Edits to a minibinder against an Actinomadura twin-arginine translocation signal domain-containing protein

The target was a twin-arginine translocation signal domain-containing protein from Actinomadura.

Target sequence: MKRRRFLTASAIAGGATLMGGQSDAPEEELFSSIAGGDMMPLSRVQTSHRIDLTISALTEKDRPSLLRLARWAQDADTAVARVNATGIIAKTHTDLVERVPVILAHDREARELYVSAVLARVGDDTDALASEVCNPRDAGARWCAARMLAQRGGRRADAAMLRALRVEPVRENVRAYALLLNGDDPCT

Starting binder sequence: MNRDQFLRALYERYAEAYDRAAETGSPEDFAAYEEADALFDELLEVVSEASGIDPETLYDMLEEELG

All structures and binding changes were computed predictions, not laboratory measurements.

Trial 1. The first edit was D to A at position 41, in the binder's second helix. The starting design, which served as the running best, could not be placed reliably on the target, so D41 had no assignable contacts. Under this edit, predicted affinity went down. The variant's placement was also uncertain, and no contact explained the cost of removing the carboxylate.

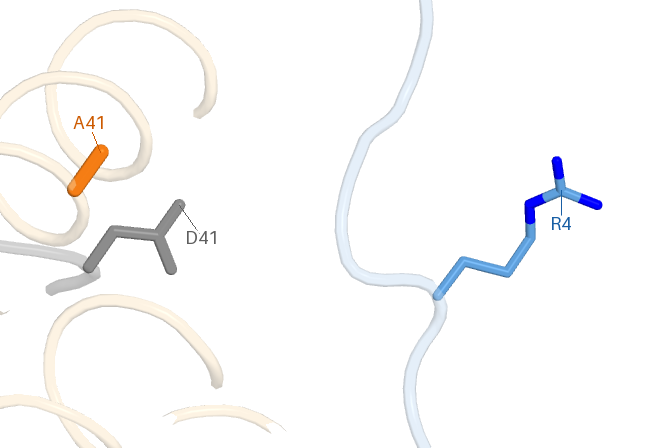
D to A at binder position 41 near target R4, with the old side chain in gray, the new one in orange and the target residue in blue. Each close-up shows one of several predicted models, with close polar atoms joined by dashes; the text follows the consensus of the predictions, so the two can differ.

Trial 2. Y to D at position 11, in the first helix, was combined with E to R at position 35, in the second. Neither original residue had a known partner. The edited binder was predicted to bind less readily, and it remained without a dependable pose. Aspartate favors helices poorly and may have unsettled the fold, but its effect could not be separated from the charge reversal.

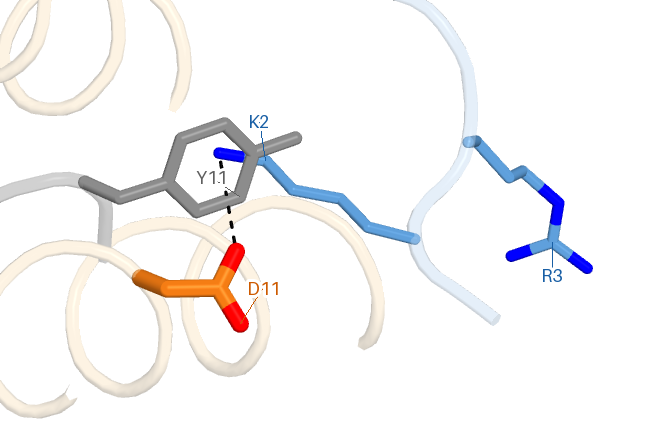
Y to D at binder position 11, with target K2 and R3.

Trial 3. The edits were F to Y at position 6, in the first helix, and L to E at position 39, in the second, both at sites with undefined contacts. Relative to the running best, the computed binding outcome was a loss. No reliable interface emerged. Both edits made hydrophobic positions more polar, and either could have been responsible.

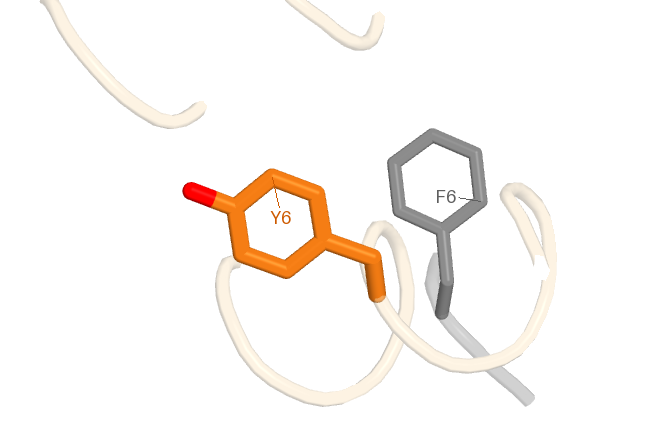
F to Y at binder position 6, with the old binder laid onto the new pose.

Trial 4. E to R at position 42 and V to A at position 47 altered two second-helix residues with no established partners. When they were introduced, the modelled complex was weaker. Its geometry stayed uncertain, leaving open whether the reversed charge or the smaller hydrophobic side chain mattered.

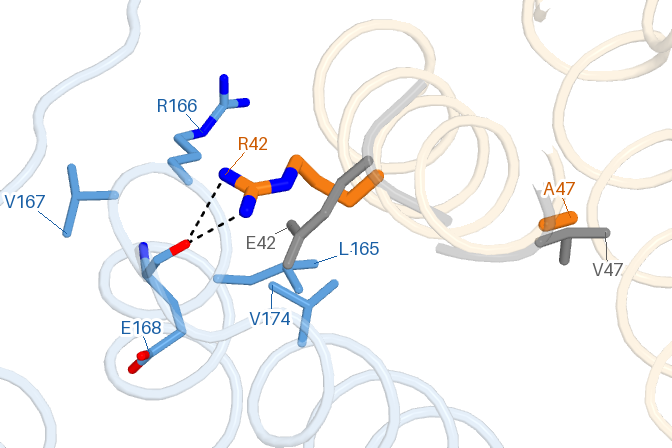
E to R at binder position 42 and V to A at position 47, with target L165, R166, V167, E168 and V174, the old binder overlaid on the new pose.

Trial 5. F to G at position 6 removed an aromatic ring whose contacts were unresolved. Predicted affinity for the target fell, again without a trustworthy pose. Glycine offers no side chain for packing and tends to loosen helices, and either property might have contributed.

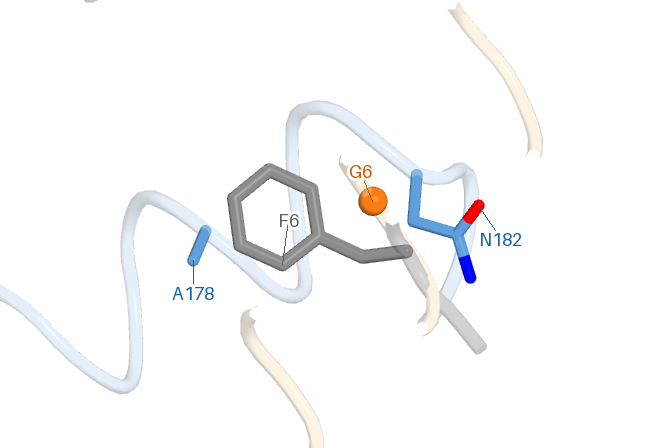
F to G at binder position 6, with target A178 and N182, the old binder overlaid on the new pose.

Trial 6. L to Y at position 10 replaced a first-helix leucine with no assigned target partner. The resulting binder was expected to bind less readily than the running best. The tyrosine's contacts could not be established, although its larger, hydroxyl-bearing ring may have fitted poorly in a space suited to leucine.

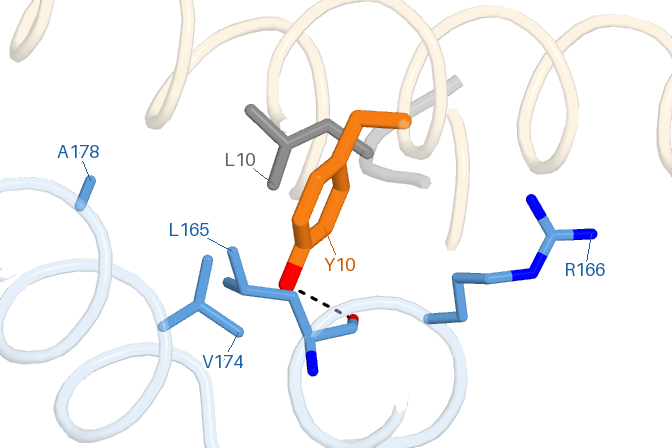
L to Y at binder position 10, with target L165, R166, V174 and A178.

Trial 7. F to Y at position 40 added a hydroxyl to a second-helix ring of unknown contacts. The predicted outcome for binding was a loss. Placement remained unreliable, so the interface offered no explanation, though a hydroxyl can be costly if buried without a hydrogen-bond partner.

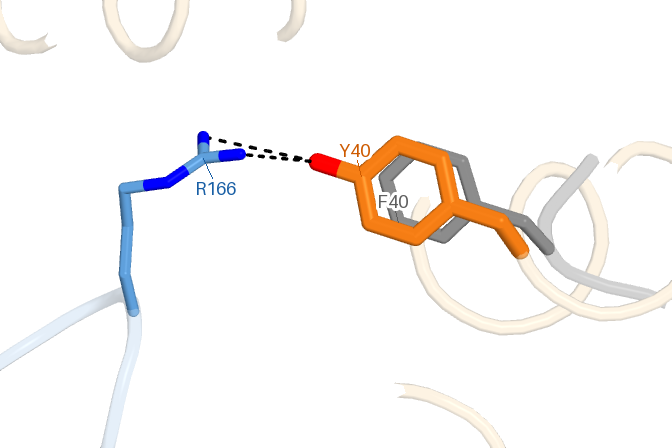
F to Y at binder position 40, with target R166, the old binder overlaid on the new pose.

Trial 8. F to I at position 30 exchanged a second-helix aromatic residue, also without defined contacts, for a branched aliphatic one. With this edit, the computed complex was weaker. The binder still had no settled position, and the cause was unclear.

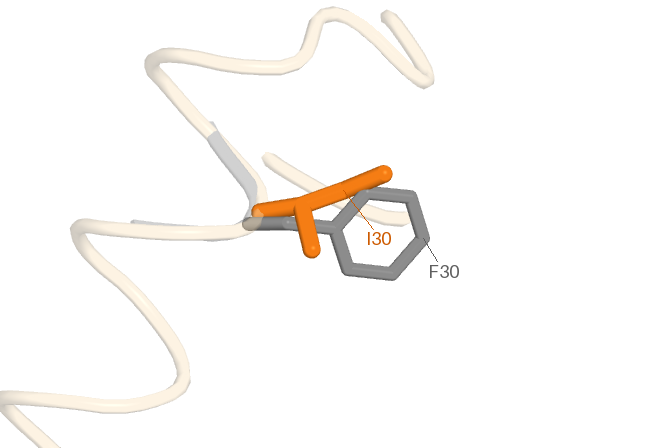
F to I at binder position 30, with the old binder laid onto the new pose.

Trial 9. E to N at position 42 put a shorter, neutral amide in place of a glutamate whose partners were undetermined. Predicted affinity dropped, and the starting design remained the running best. No dependable contacts appeared. Both this edit and the arginine of trial 4 removed a negative charge here, which suggested that the acid was useful.

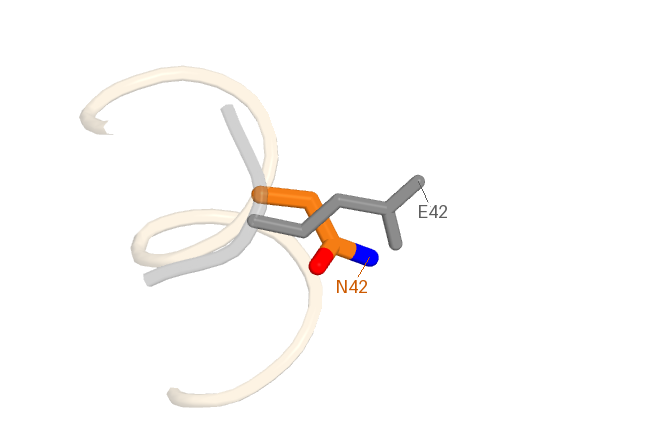
E to N at binder position 42, with the old binder laid onto the new pose.

Trial 10. A to S at position 50, in the second helix, was paired with Y to I at position 59, in the third. Neither old residue had assignable contacts. The binder was now predicted to bind far more readily, and both edits were carried forward in a new running best. A well-defined pose emerged in which binder S50 hydrogen-bonded to target N182, while I59 made no consistent target contact. The serine hydroxyl plausibly anchored the helix through a bond that alanine's methyl group could not form, but this trial did not separate the two edits.

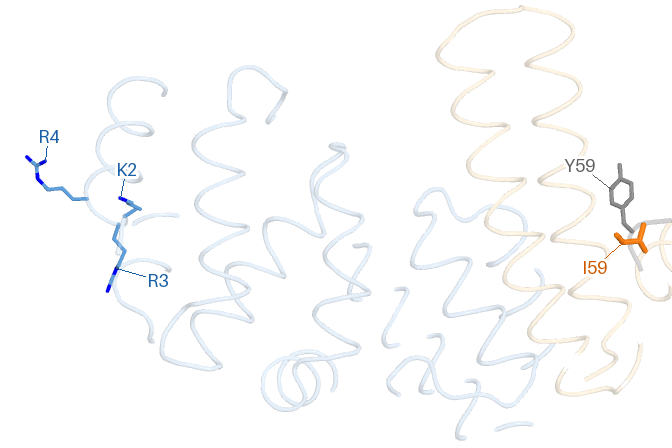
Y to I at binder position 59, with target K2, R3 and R4.

Trial 11. L to R at position 43 replaced a second-helix leucine that rested against target R175, A178 and L179. Compared with the running best, the predicted binding outcome was a large loss. The binder could no longer be placed with confidence. The edit probably forced a long, positively charged side chain onto a mostly nonpolar patch, beside the like charge of target R175.

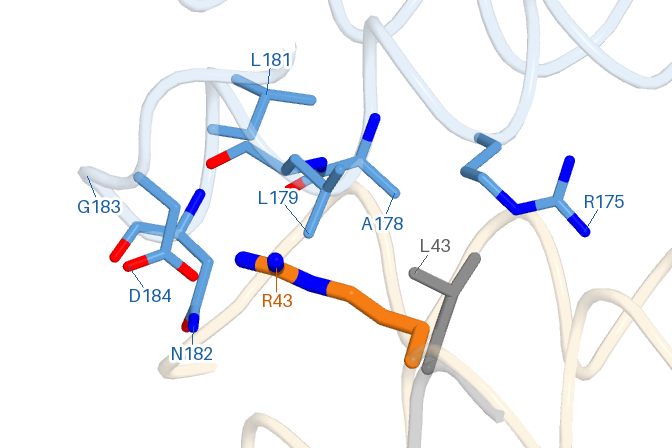
L to R at binder position 43, with target R175, A178, L179 and nearby residues, the variant overlaid on the earlier design's pose.

Trial 12. The edits were L to A at position 39 and V to A at position 46. Along the binder's second helix, L39 lay against target V174 and R175, and V46 against target L179. When both were shortened, the modelled complex was far weaker, and its pose became uncertain. The alanines were probably too small to maintain hydrophobic packing along the target helix, although the share of each edit was unknown.

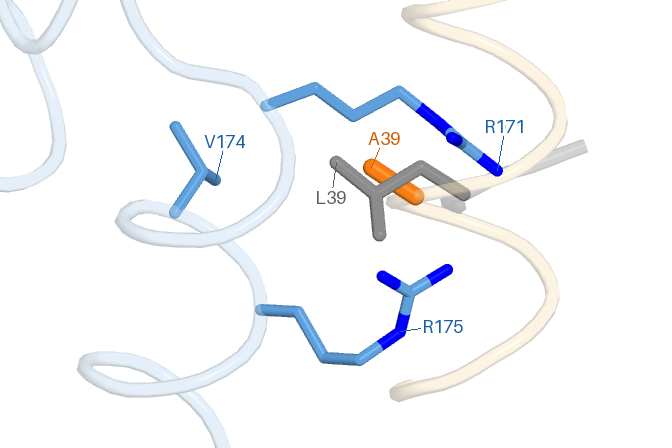
L to A at binder position 39, with target R171, V174 and R175, the variant overlaid on the earlier design's pose.

Trial 13. A to V at position 9 enlarged a first-helix residue that touched target R166. Under this edit, predicted affinity went up, and the variant became the running best. V9 reached target L165 as well as R166. The pose shifted, separating binder M1 from target D158, binder L10 from target L165 and binder L43 from target R175. Valine's extra methyl groups may have covered enough of the target leucine and the arginine's aliphatic stem to outweigh those losses.

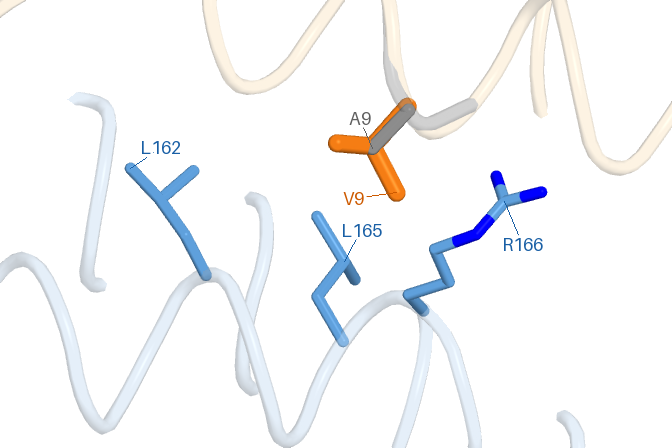
A to V at binder position 9, with target L162, L165 and R166.

Trial 14. I to Y at position 59 restored the original residue where isoleucine had no persistent target contact. This binder was predicted to bind more readily and was adopted as the running best. Y59 only grazed target R3 and R4, but packing was gained elsewhere, with binder L10, L39 and V46 meeting target L165, R171 and L179, respectively. The tyrosine may therefore have acted indirectly, by adjusting how the binder's helices sat together. The reversal also pointed to S50 as the likelier source of the gain in trial 10.

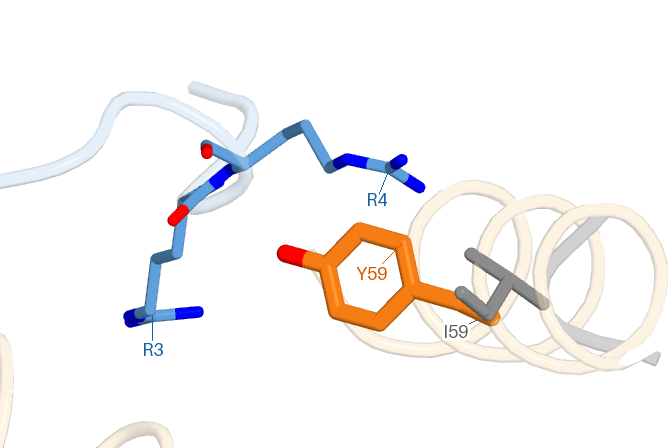
I to Y at binder position 59, with target R3 and R4, the old binder overlaid on the new pose.

Trial 15. E to G at position 12 removed a first-helix glutamate that formed a salt bridge with target R166. The computed binding outcome was essentially a wash, and the edit was not retained. G12 had no lasting target contact. Elsewhere, binder P27 packed against target I12, binder Y33 hydrogen-bonded to the backbone of target R5, and binder D41 formed a salt bridge with that same arginine. Either these contacts compensated, or the original bridge had contributed little, as is common for solvent-exposed ion pairs.

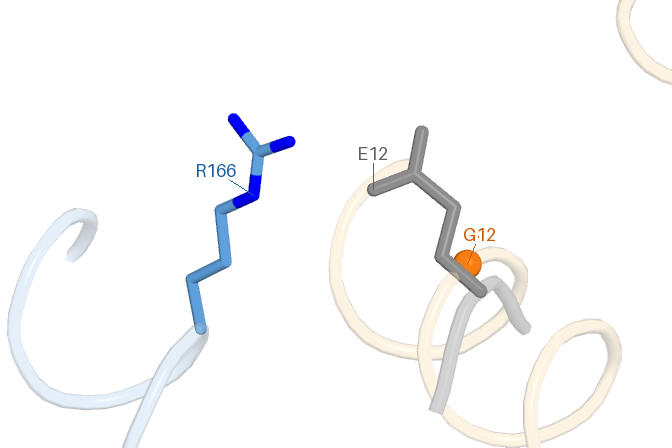
E to G at binder position 12, with target R166.

Trial 16. E to Q at position 35 was combined with L to Y at position 43. Binder E35 only brushed target R171, whereas L43 sat against target R175 and A178. With both edits introduced, the predicted complex was far weaker than the running best, and no reliable pose remained. Together with trial 11, this suggested that position 43 had little room for a larger, more polar side chain. A contribution from neutralizing E35 could not be excluded.

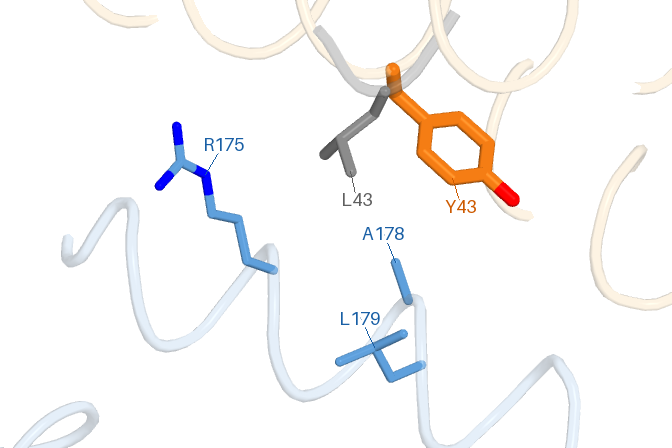
L to Y at binder position 43, with target R175, A178 and L179.

Trial 17. R to Y at position 13 replaced a first-helix arginine that hydrogen-bonded to the backbone of target L165, R166 and E168 and lay against target V174. Predicted affinity declined, and the running best was unchanged. Y13 hydrogen-bonded to and packed against target R166 alone. In a shifted pose, binder M1 gained a backbone hydrogen bond to target D158, and binder R3 and F6 gained packing against target N182 and L162, respectively. Meanwhile, binder Q5 lost target L162, and binder V9 lost target L165 and R166. A single hydroxyl probably could not replace a guanidinium group able to engage several backbone carbonyls at the end of a target helix.

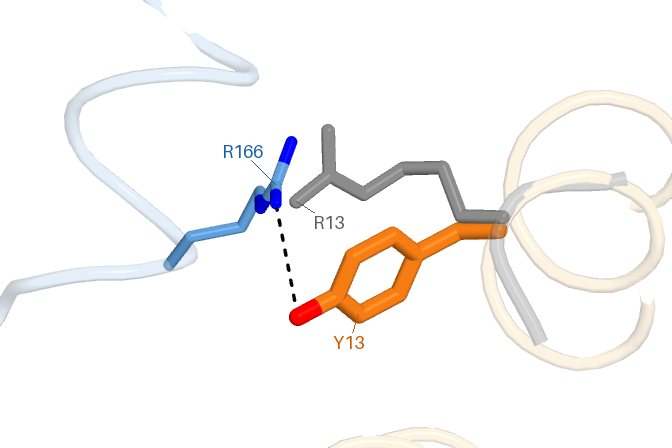
R to Y at binder position 13, with target R166, the old binder overlaid on the new pose.

Trial 18. E to F at position 28 changed a residue early in the second helix that had no stable target contact. The binder was predicted to bind about as before, and the edit was not kept. F28 likewise found no steady partner, which suggested that this position lay outside the working interface.

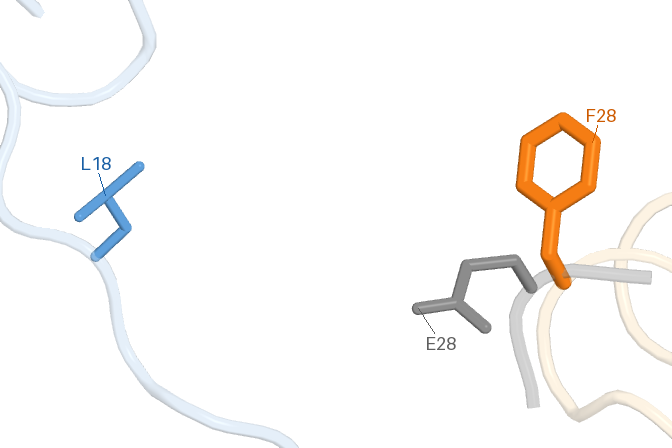
E to F at binder position 28, with target L18.

The best design overall came from trial 14. It differed from the start only by A to V at position 9 and A to S at position 50, yet it had a confidently modelled interface and far better predicted binding.

Final binder sequence: MNRDQFLRVLYERYAEAYDRAAETGSPEDFAAYEEADALFDELLEVVSESSGIDPETLYDMLEEELG

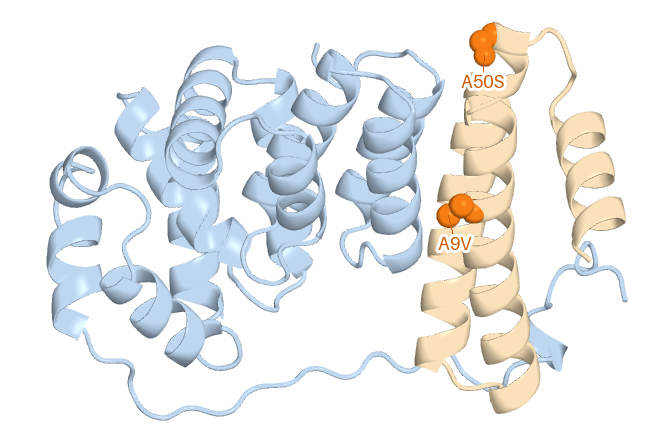
The whole final complex, with the target in pale blue, the binder in pale orange and the side chains that differ from the start as orange spheres.

The predictions favored a binder that laid two helices across the target surface from L162 to N182, with nonpolar side chains at the center. From the binder's first helix, F6 covered target A178, L181 and N182, V9 met target L165 and R166, and L10 met target L165 and A178. Valine was preferred to alanine at position 9. From the second helix, the aliphatic L39, L43 and V46 followed the target helix from R171 to L179. Binder Q5 added packing against target L162, Y18 against target R3, and F30 and Y33 against target L7.

Around this center, the predictions favored specific polar partners: a small hydroxyl at binder position 50 for target N182, which binder R3 also hydrogen-bonded, and an arginine at position 13 for the target backbone at L165, R166 and E168. An acid at position 42 paired with target R175, although that position was varied only before a reliable pose existed. Tyrosine was preferred to isoleucine at position 59 despite little direct contact, while positions 12 and 28 tolerated the edits tried.

The predictions argued against arginine, and probably other bulky polar residues, at binder position 43, and against shortening positions 39 and 46 together. They also disfavored glycine at position 6, tyrosine at positions 10, 13 or 40, isoleucine at position 30, and removal of the acid at position 41 or 42.